Nanobody substitutions against a Dictyostelium glutathione S-transferase domain protein

An aspartate in a loop near the N terminus marks this site on DDB_G0274223, a glutathione S-transferase domain-containing protein from Dictyostelium discoideum. Around it lie a short stretch of strand, other loops and lysine-bearing helices. All structures and outcomes here are model predictions, and experiments might show something different.

The target sequence is MIEINNKVDYIFYTNNTPNTYKIKLILLELEKKHSITFESRYINITKKENYSDEFVKINPNKKVPAIVDQTGEKPFVVFESVSILIYLAQKYNTFLPDFKTNPHENSDVITWAVWQAANLGPAFGQYFHFSYFSPTVQEYSLHRFNNEAQRVLRLLDDRLSVSQYIGGNEFSIADIASAGWLLYLNFAPIYKATKERFPHIFKWLDLINQRDAVKEINQSISEGFKTFNPSALRALFTDDPELINAKAPIGIENVVLKYD

The starting nanobody is QVQLVESGGGLVQAGGSLRLSCAASESISSFYTMGWFRQAPGPEREFVATIYVKSGSAYYRNSVKGRFTISRDNAKNTVYLQMNNMKPEDTAVYYCAARRRPTAKDPIVIIYWGQGTQVTVSS

Predicted structure:
């Protein structure tokens, strides 16, 4: 049974990961523009809280993010990160051009938001998994997802060479969707993504980093590195304590990746 | 037609206090939330405080927590903003705002605005 909280507009189920930062970002932006309020509820996937009977009623896919909209007569659940972005943008007529008056601009924003979920997220997520979480090196998989991550970064840099924001001339849910993953580049050259290699992505990062809501997400990312524990996730896949506690996948030091 | 009328603005010395009022043309119980925004010289209004009319729960921008208090009086159809320990950076035009619950016929959130009242904090 979904627990109602009449004190806030939205309940936001999160685990402070890239996909959940998309939703935190839009909620913070809407707080500023429309005085919306939300309560964050942490779902610990290493303790399988996403499989609880209570959470499965919220999201049958057993993942975060998900929201409960409490502003209407009855609570309403939305899950899938880009679906949540579209829902909120349409509800507040903000960060997504109206289809009836600006159908092509609407389509461009939705295209790049969906592109993020279908291309950037999976490429980065799998590359990150095999680079850091896998107990042992999986060389073919690491090469495959490195190549896809480089393709995605080049495509995005080319897009940003001719467009100020990812979806067009204005900040939109296209930017919010990709920011959940790309803000990590403020802290490390993950995927060898440097300003030298991708100058237009970094110009875009400089631009969106000026937003107060983005500054708050950057603080959360920085704090998240201090509490990051890959051993708990590795323990889901192996009982061997040497594999669980390794600093990096066993064998990764022997892999040479191509970035150009 | 919803009308929101602010009053209580003016000039105050740093460290001083003001109380803003927002009188609504209809029962405030018909609104989901009421609140205050402000606009200094610059492109956008910024959130200051909001109150859920039914529960009385209040939320504040971080820079005003502990200094500002929002409250409501249902009998008078009025929302108040008590501003204490005021600072020069609080100088702005303050706007009352109200939201209704979305419905099936009106699913887009519309904010009703007052005309604004000037608050100036001298150093």
């Amino acid at each position: 049974m979904i627990e109602i909280n009449n004190k806030v507009d939205y309940i936001f189920y999160t685990n402070n990961t890239p996909n959940t930062y998309k939703i935190k970002l839009i909620l913070l932006e809407l707080e500023k523009k429309h005085s919306i309020t939300f309560e964050s509820r942490y779902i610990n996937i290493t303790k399988k809280e996403n499989y609880s009977d209570e959470f499965v009623k919220i999201n049958p896919n057993k993942k975060v993010p998900a929201i409960v909209d409490q502003t209407g007569e009855k609570p309403f659940v939305v899950f899938e990160s880009v679906s949540i972005l579209i829902y909120l943008a349409q509800k507040y007529n903000t960060f997504l051009p109206d289809f009836k008056t600006n159908p092509h601009e609407n389509s461009d924003v939705i295209t790049w938001a969906v592109w993020q979920a279908a291309n950037l997220g999976p490429a980065f997520g799998q590359y990150f998994h095999f680079s850091y979480f896998s107990p042992t090196v999986q060389e073919y998989s690491l090469h495959r997802f490195n190549n896809e991550a480089q393709r995605v970064l080049r495509l995005l840099d080319d897009r940003l060479s001719v467009s100020q924001y990812i979806g067009g001339n204005e900040f939109s849910i296209a930017d919010i969707a990709s920011a959940g993953w790309l803000l990590y580049l403020n802290f490390a050259p993950i995927y060898k993504a440097t300003k030298e290699r991708f100058p237009h992505i970094f110009k875009w990062l400089d631009l969106i980093n000026q937003r107060d809501a983005v500054k708050e997400i950057n603080q959360s990312i920085s704090e998240g590195f201090k509490t990051f524990n890959p051993s708990a996730l590795r323990a889901l896949f192996t009982d061997d304590p040497e594999l669980i506690n390794a600093k990096a996948p066993i064998g990764i030091e022997n892999v040479v990746l191509k970035y150009d | 037609q919803v009308q929101l009328v602010e009053s209580g603005g003016g000039l105050v010395q740093a460290g001083g206090s003001l109380r803003l009022s927002c009188a609504a043309s209809e029962s405030i119980s018909s609104f989901y939330t009421m609140g205050w925004f402000r606009q200094a010289p610059g492109p956008e209004r910024e959130f200051v405080a909001t109150i859920y009319v039914k529960s009385g729960s209040a939320y504040y921008r971080n820079s005003v927590k502990g200094r500002f208090t929002i409250s409501r009086d249902n009998a008078k159809n009025t929302v108040y903003l008590q501003m204490n320990n005021m600072k020069p950076e609080d100088t702005a035009v303050y706007y009352c705002a109200a939201r209704r619950r979305p419905t099936a016929k009106d699913p887009i959130v519309i904010i009703y605005w007052g005309q604004g009242t000037q608050v100036t904090v001298s150093s």

Numbering is sequential along each chain and follows no antibody scheme. At the start, the target's D9 hydrogen bonds with the binder's Y32 and Y52 and forms a salt bridge with its R99. The binder's CDR2 lies along target K7, V8 and T37, its framework covers K33 to S35, and its CDR3 reaches H34, T71, G72, K91 and Y92. Every substitution is in the binder, and each variant is compared with the parent sequence, meaning the best design up to that point.

With Y32->W in CDR1, Y52->N in CDR2, and R99->A and P102->I in CDR3, predicted binding is greatly reduced. The model cannot place this variant reliably. It replaces every side chain that bonded to the target's D9, a plausible cause, though the substitutions cannot be judged separately.

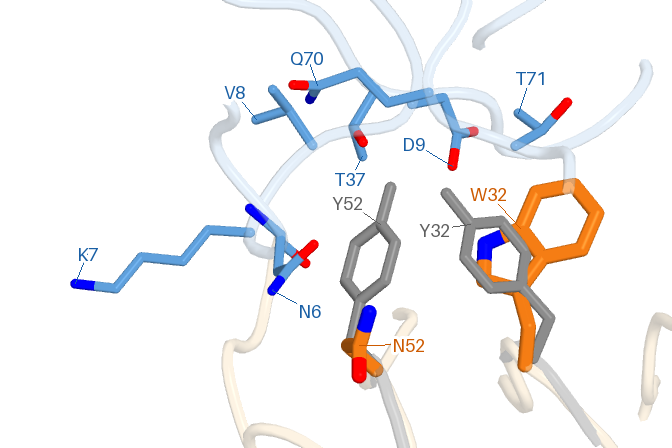
Y52->N and Y32->W overlaid on the parent pose near target D9, T37 and T71, with old side chains gray, new ones orange and target residues blue. In every panel, a dashed line is a polar contact in that particular model; the description keeps to bonds found in a majority of the models.

I111->E in CDR3 makes the modelled interaction much stronger. Isoleucine only rested against the target's H34, whereas glutamate keeps that contact and adds a hydrogen bond. A carboxylate is a natural partner for an imidazole NH, which probably explains the gain. E111 joins the parent sequence.

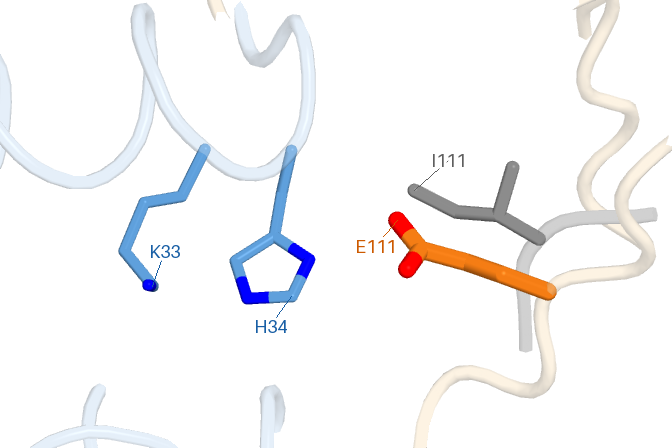
I111->E beside target K33 and H34.

The CDR3 pair R99->W and E111->T is strongly disfavored by the calculation. No dependable pose emerges. Tryptophan cannot reproduce the salt bridge to target D9, and threonine may be too short to bond with H34, so either loss could be responsible.

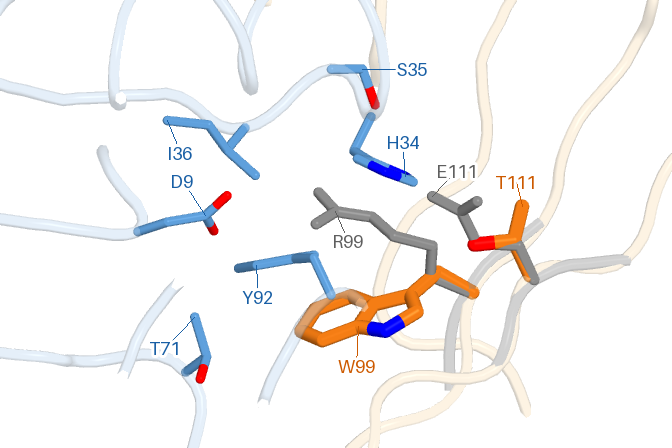
R99->W and E111->T superimposed on the parent pose, with target D9, H34 and S35.

When Y32->Q in CDR1 accompanies A104->E in CDR3, the modelled interface improves. Tyrosine bonded to target D9 and leaned on T71; the slimmer glutamine bonds to the T71 backbone instead. The binder's R99 also gains a hydrogen bond to the backbone of target H34. Position 104 has no persistent contact before or after, but that does not rule out a contribution. Both substitutions are carried forward.

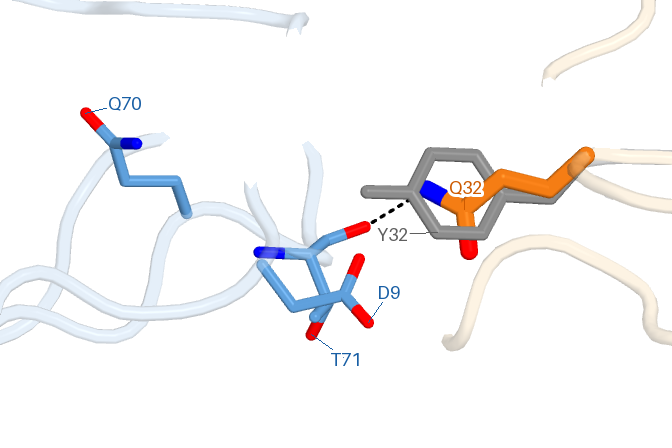
Y32->Q with target D9, Q70 and T71.

Combining S57->L, A58->T and Y59->F in CDR2 with R100->E in CDR3 gives a better predicted binder. Leucine lies against target K7, which serine only grazed, and suits the hydrocarbon stem of a lysine. Phenylalanine gives up the tyrosine's hydrogen bond to the K7 backbone but stays against V8 and T37. Positions 58 and 100 make no lasting contact, and the binder's R101 loses its hold on target T71 and G72. The contacts do not settle which change helps, and all four enter the parent sequence.

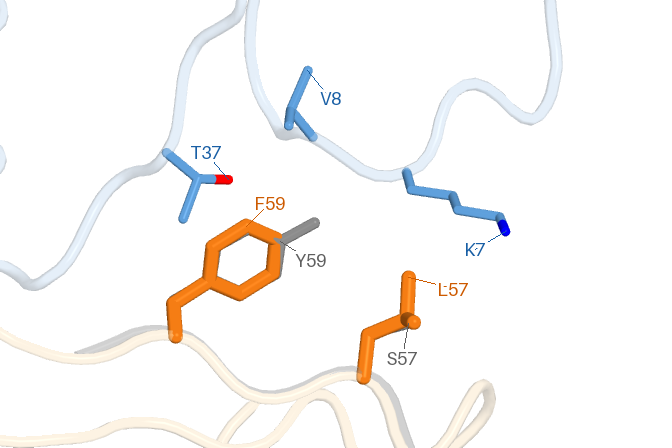
Y59->F and S57->L along target K7, V8 and T37.

Y52->I alone makes the modelled interface deteriorate sharply. In the parent sequence, this CDR2 tyrosine both lies against and hydrogen bonds with target D9 and T37; with isoleucine, the nanobody's position becomes uncertain. A branched hydrocarbon has neither the reach nor the hydroxyl, suggesting that hydrophobic bulk is not enough here.

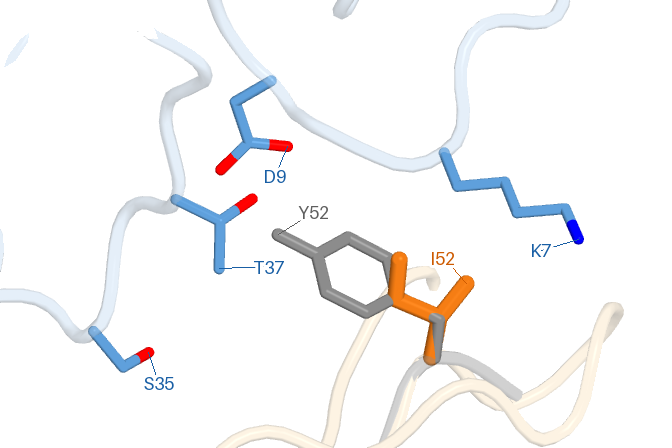
Y52->I laid over the parent pose near target K7, D9, S35 and T37.

After E104->R in CDR3, predicted binding is reduced by a wide margin. The glutamate sits near the target's E73, a like charge, so arginine might seem the better match, yet the complex no longer settles into a reliable arrangement. The contacts do not explain this result.

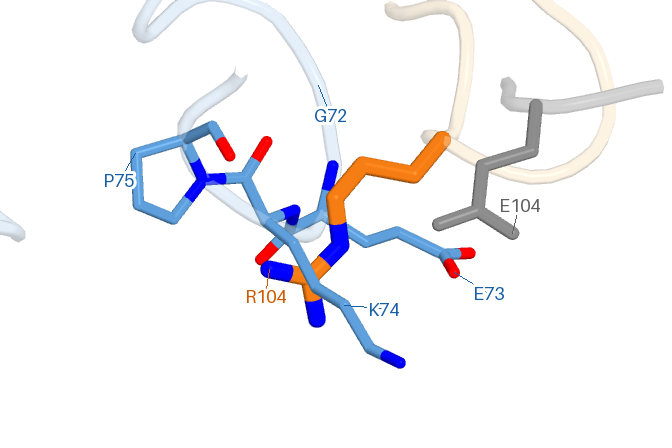
E104->R placed on the parent pose beside target G72, E73 and K74.

V109->S, also in CDR3, yields a poorer predicted binder. The main-chain hydrogen bond to target K91 survives, as does contact with Y92, but serine no longer packs against K91 as valine did. The binder's T50 moves against target S35 without making up the difference. The valine's nonpolar branches probably matter for covering the lysine stem.

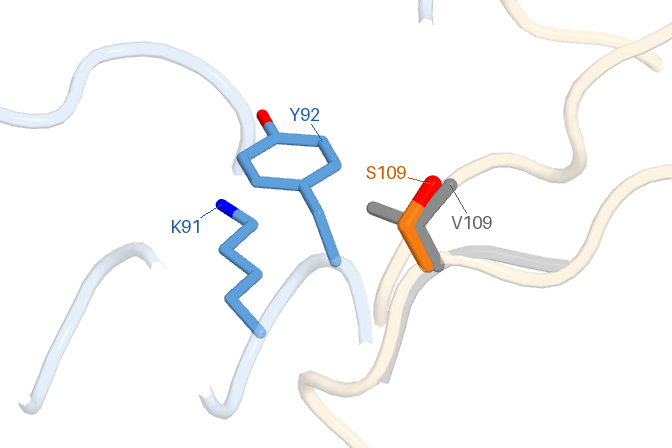
V109->S next to target K91 and Y92.

The modelled interaction gets much weaker with Y52->K. Lysine forms a salt bridge with target D9 but abandons T37 and the ring's packing. Meanwhile the binder's R99 loses its own bridge to D9, and its F59 leaves target V8. The new charge seems to displace an existing partner while giving up the tyrosine's fit.

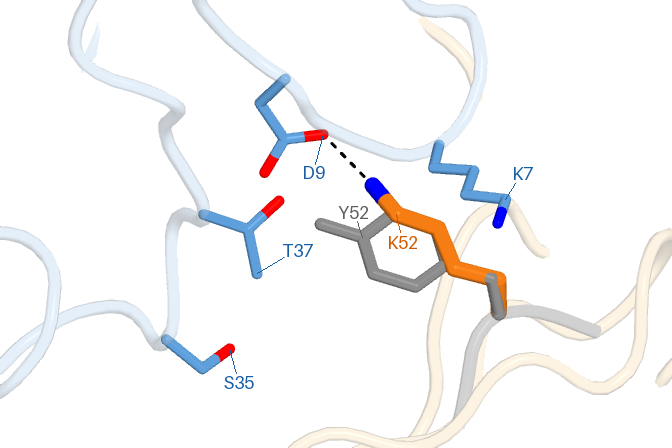
Y52->K among target K7, D9, S35 and T37.

The calculation heavily disfavors Q32->Y, Y52->H, F59->Q and P102->Q together, a set spanning all three CDRs. No trustworthy pose is found. Histidine is shorter than the tyrosine that spanned target D9 and T37, and glutamines replace nonpolar contacts at V8, T37 and T71. The change at 52 is a likely contributor, but it is not isolated.

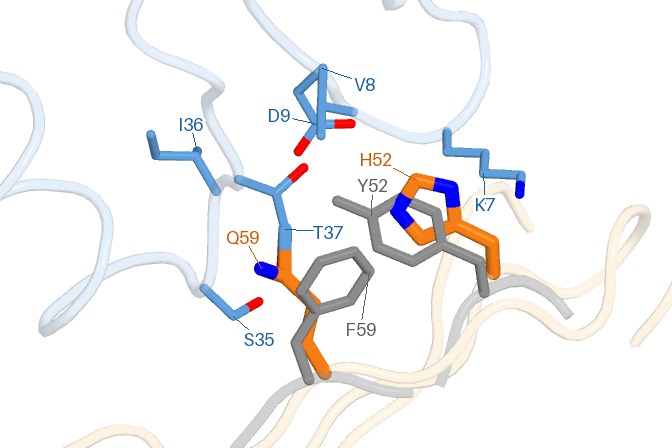
Y52->H and F59->Q with target K7 to D9 and S35 to T37.

T50->D with F59->L, both in CDR2, produces a far poorer predicted binder. Threonine only brushed target S35, while phenylalanine covered V8 and T37, and the variant's contacts cannot be read with confidence. An unpaired carboxylate at the interface could be costly, though the loss of the ring may also count.

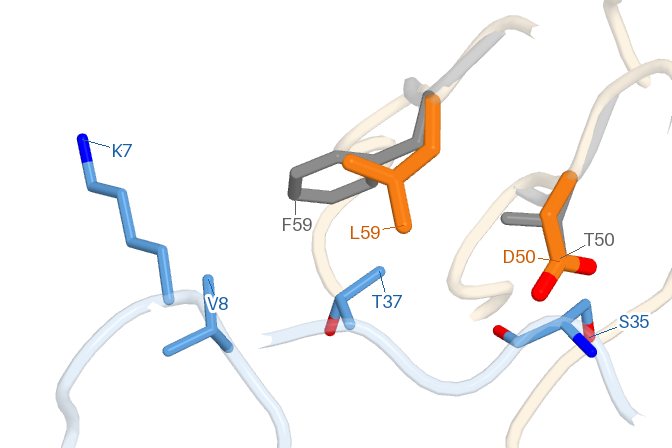
F59->L and T50->D overlaid on the parent pose near target V8, S35 and T37.

For T50->D and L57->E in CDR2, joined by P102->M and I108->Y in CDR3, predicted binding is again severely reduced. The model offers no firm placement. The parent's L57 and P102 lay against target K7 and T71, and its I108 skimmed Q90 and K91. Aspartate at 50 recurs from the previous variant, which casts suspicion on it without proving it responsible.

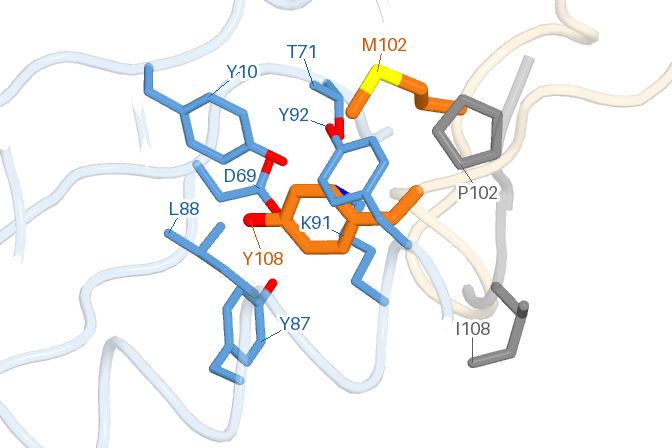
I108->Y and P102->M superimposed on the parent pose near target T71, K91 and Y92.

T50->N in CDR2 and P102->T in CDR3 leave predicted binding essentially unchanged. Asparagine settles against target S35 and hydrogen bonds to its backbone, while threonine trades the proline's packing on T71 for glancing contacts with T71, G72 and K91. A gain and a loss may cancel. Since the similarly sized amide fits at 50, any problem with aspartate may lie in its charge. The parent sequence is retained.

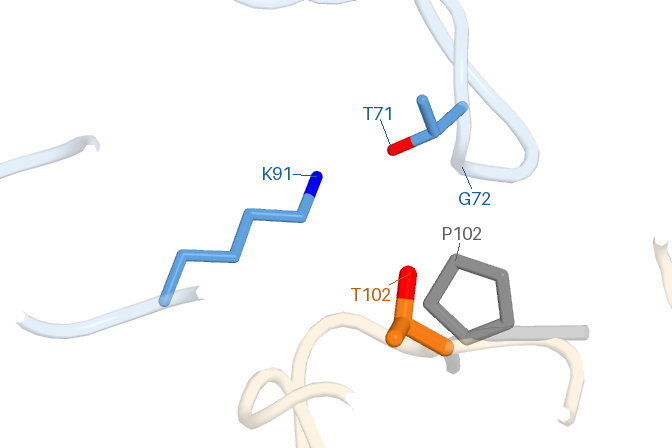
P102->T near target T71, G72 and K91.

With Y52->D, the modelled interface deteriorates badly. Aspartate keeps none of the tyrosine's contacts with target D9 and T37, and the binder again loses the R99 bridge to D9 and the F59 contact with V8. A short acid is likely both unable to fill the space and repelled by D9.

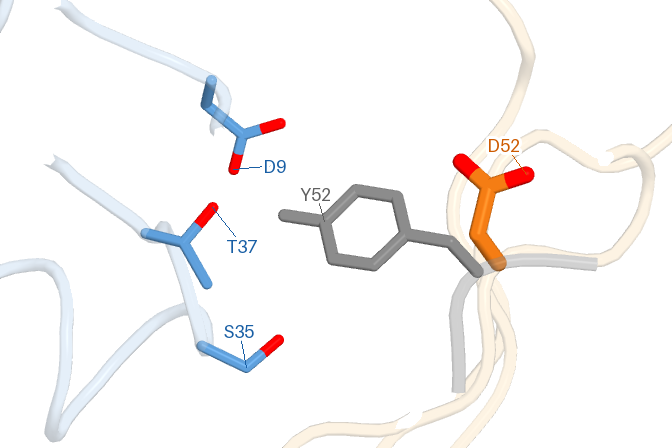
Y52->D with target D9, S35 and T37.

Q32->R in CDR1 plus I108->D in CDR3 makes the modelled interaction far weaker. By now both parent residues touch the target only lightly, Q32 at D9 and T71 and I108 at Q90 and K91. The new charges look complementary to D9 and K91, yet no convincing pose results, and those faint contacts do not account for so large a drop.

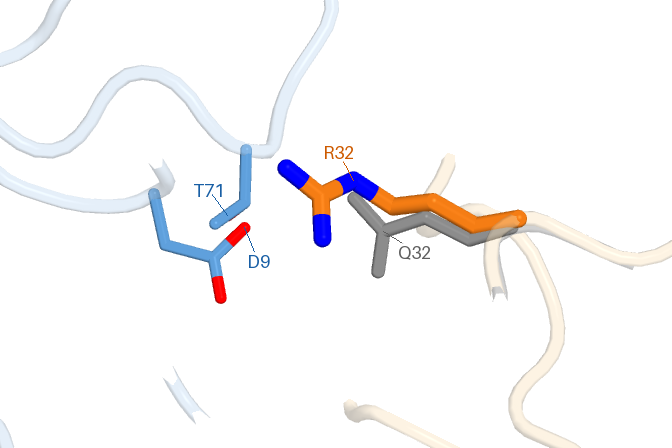
Q32->R laid over the parent pose beside target D9 and T71.

The CDR2 substitutions T50->A and Y52->R are strongly disfavored by the calculation. Alanine grazes target S35 much as threonine did. Arginine forms a salt bridge with D9 and a hydrogen bond with T37, but the ring's packing is gone and the binder's F59 parts from target V8. Although the alanine may contribute, the result suggests that polar bonds alone cannot replace the tyrosine.

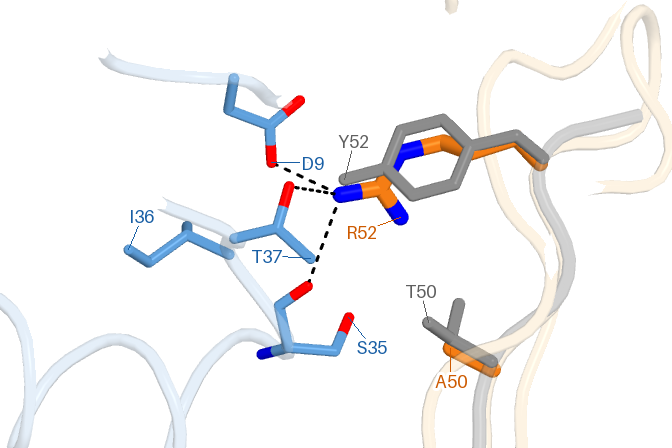
Y52->R and T50->A near target D9, S35, I36 and T37.

Predicted binding holds about level with L57->M and F59->P in CDR2. Methionine extends the contact with target K7 to N6, proline keeps T37 but releases V8, and the binder's T50 gains a hydrogen bond to target S35. The ring at 59 is thus dispensable in this combination, and losing V8 is unlikely by itself to explain the results at 52. Neither substitution is kept.

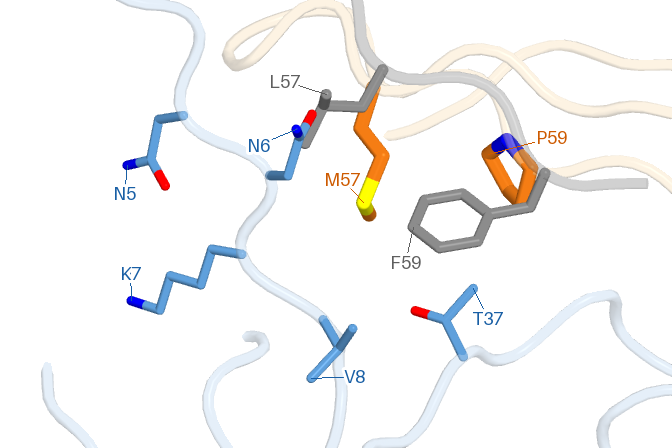
L57->M and F59->P along target N6, K7, V8 and T37.

The best design overall carries Y32->Q, S57->L, A58->T, Y59->F, R100->E, A104->E and I111->E. It is a far better predicted binder than the starting nanobody, and its interface is modelled with confidence.

Its sequence is QVQLVESGGGLVQAGGSLRLSCAASESISSFQTMGWFRQAPGPEREFVATIYVKSGLTFYRNSVKGRFTISRDNAKNTVYLQMNNMKPEDTAVYYCAARERPTEKDPIVIEYWGQGTQVTVSS

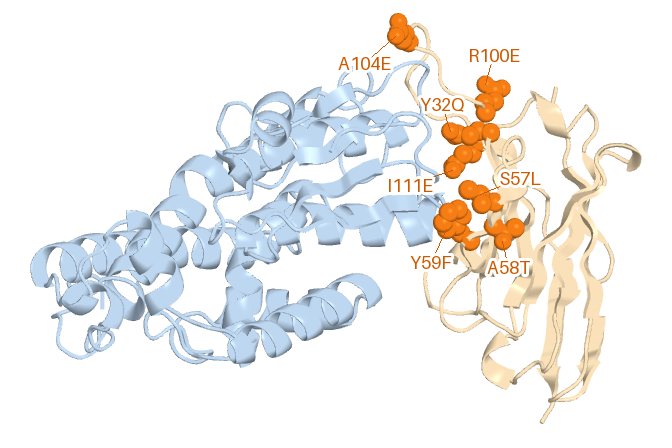
The final complex, with the target pale blue, the binder pale orange and side chains that differ from the start as orange spheres.

The predictions favor a binder that meets target D9 and T37 with tyrosine at 52, supplying a flat ring and a hydroxyl together, and meets target H34 with glutamate at 111. They also support keeping arginine at 99, which pairs with D9 and bonds to the backbone of H34 and S35, although it is never replaced alone. Position 109 is best served by a nonpolar side chain such as valine against target K91 and Y92. Beside these, the framework's F37 and F47 cover target E31 to S35, an arrangement no variant tests.

There appears to be more freedom in the nonpolar residues facing target K7 and T37, where leucine with phenylalanine at 57 and 59 fares about as well as methionine with proline. Glutamine at 32 and glutamate at 104 are favored as a pair. The calculations argue against replacing Y52, putting serine at 109 or arginine at 104, and, less certainly, placing aspartate at 50. Above all, they caution against choosing a side chain only because its charge opposes a nearby one on the target: even when the salt bridge forms, the modelled interface can lose more than it gains.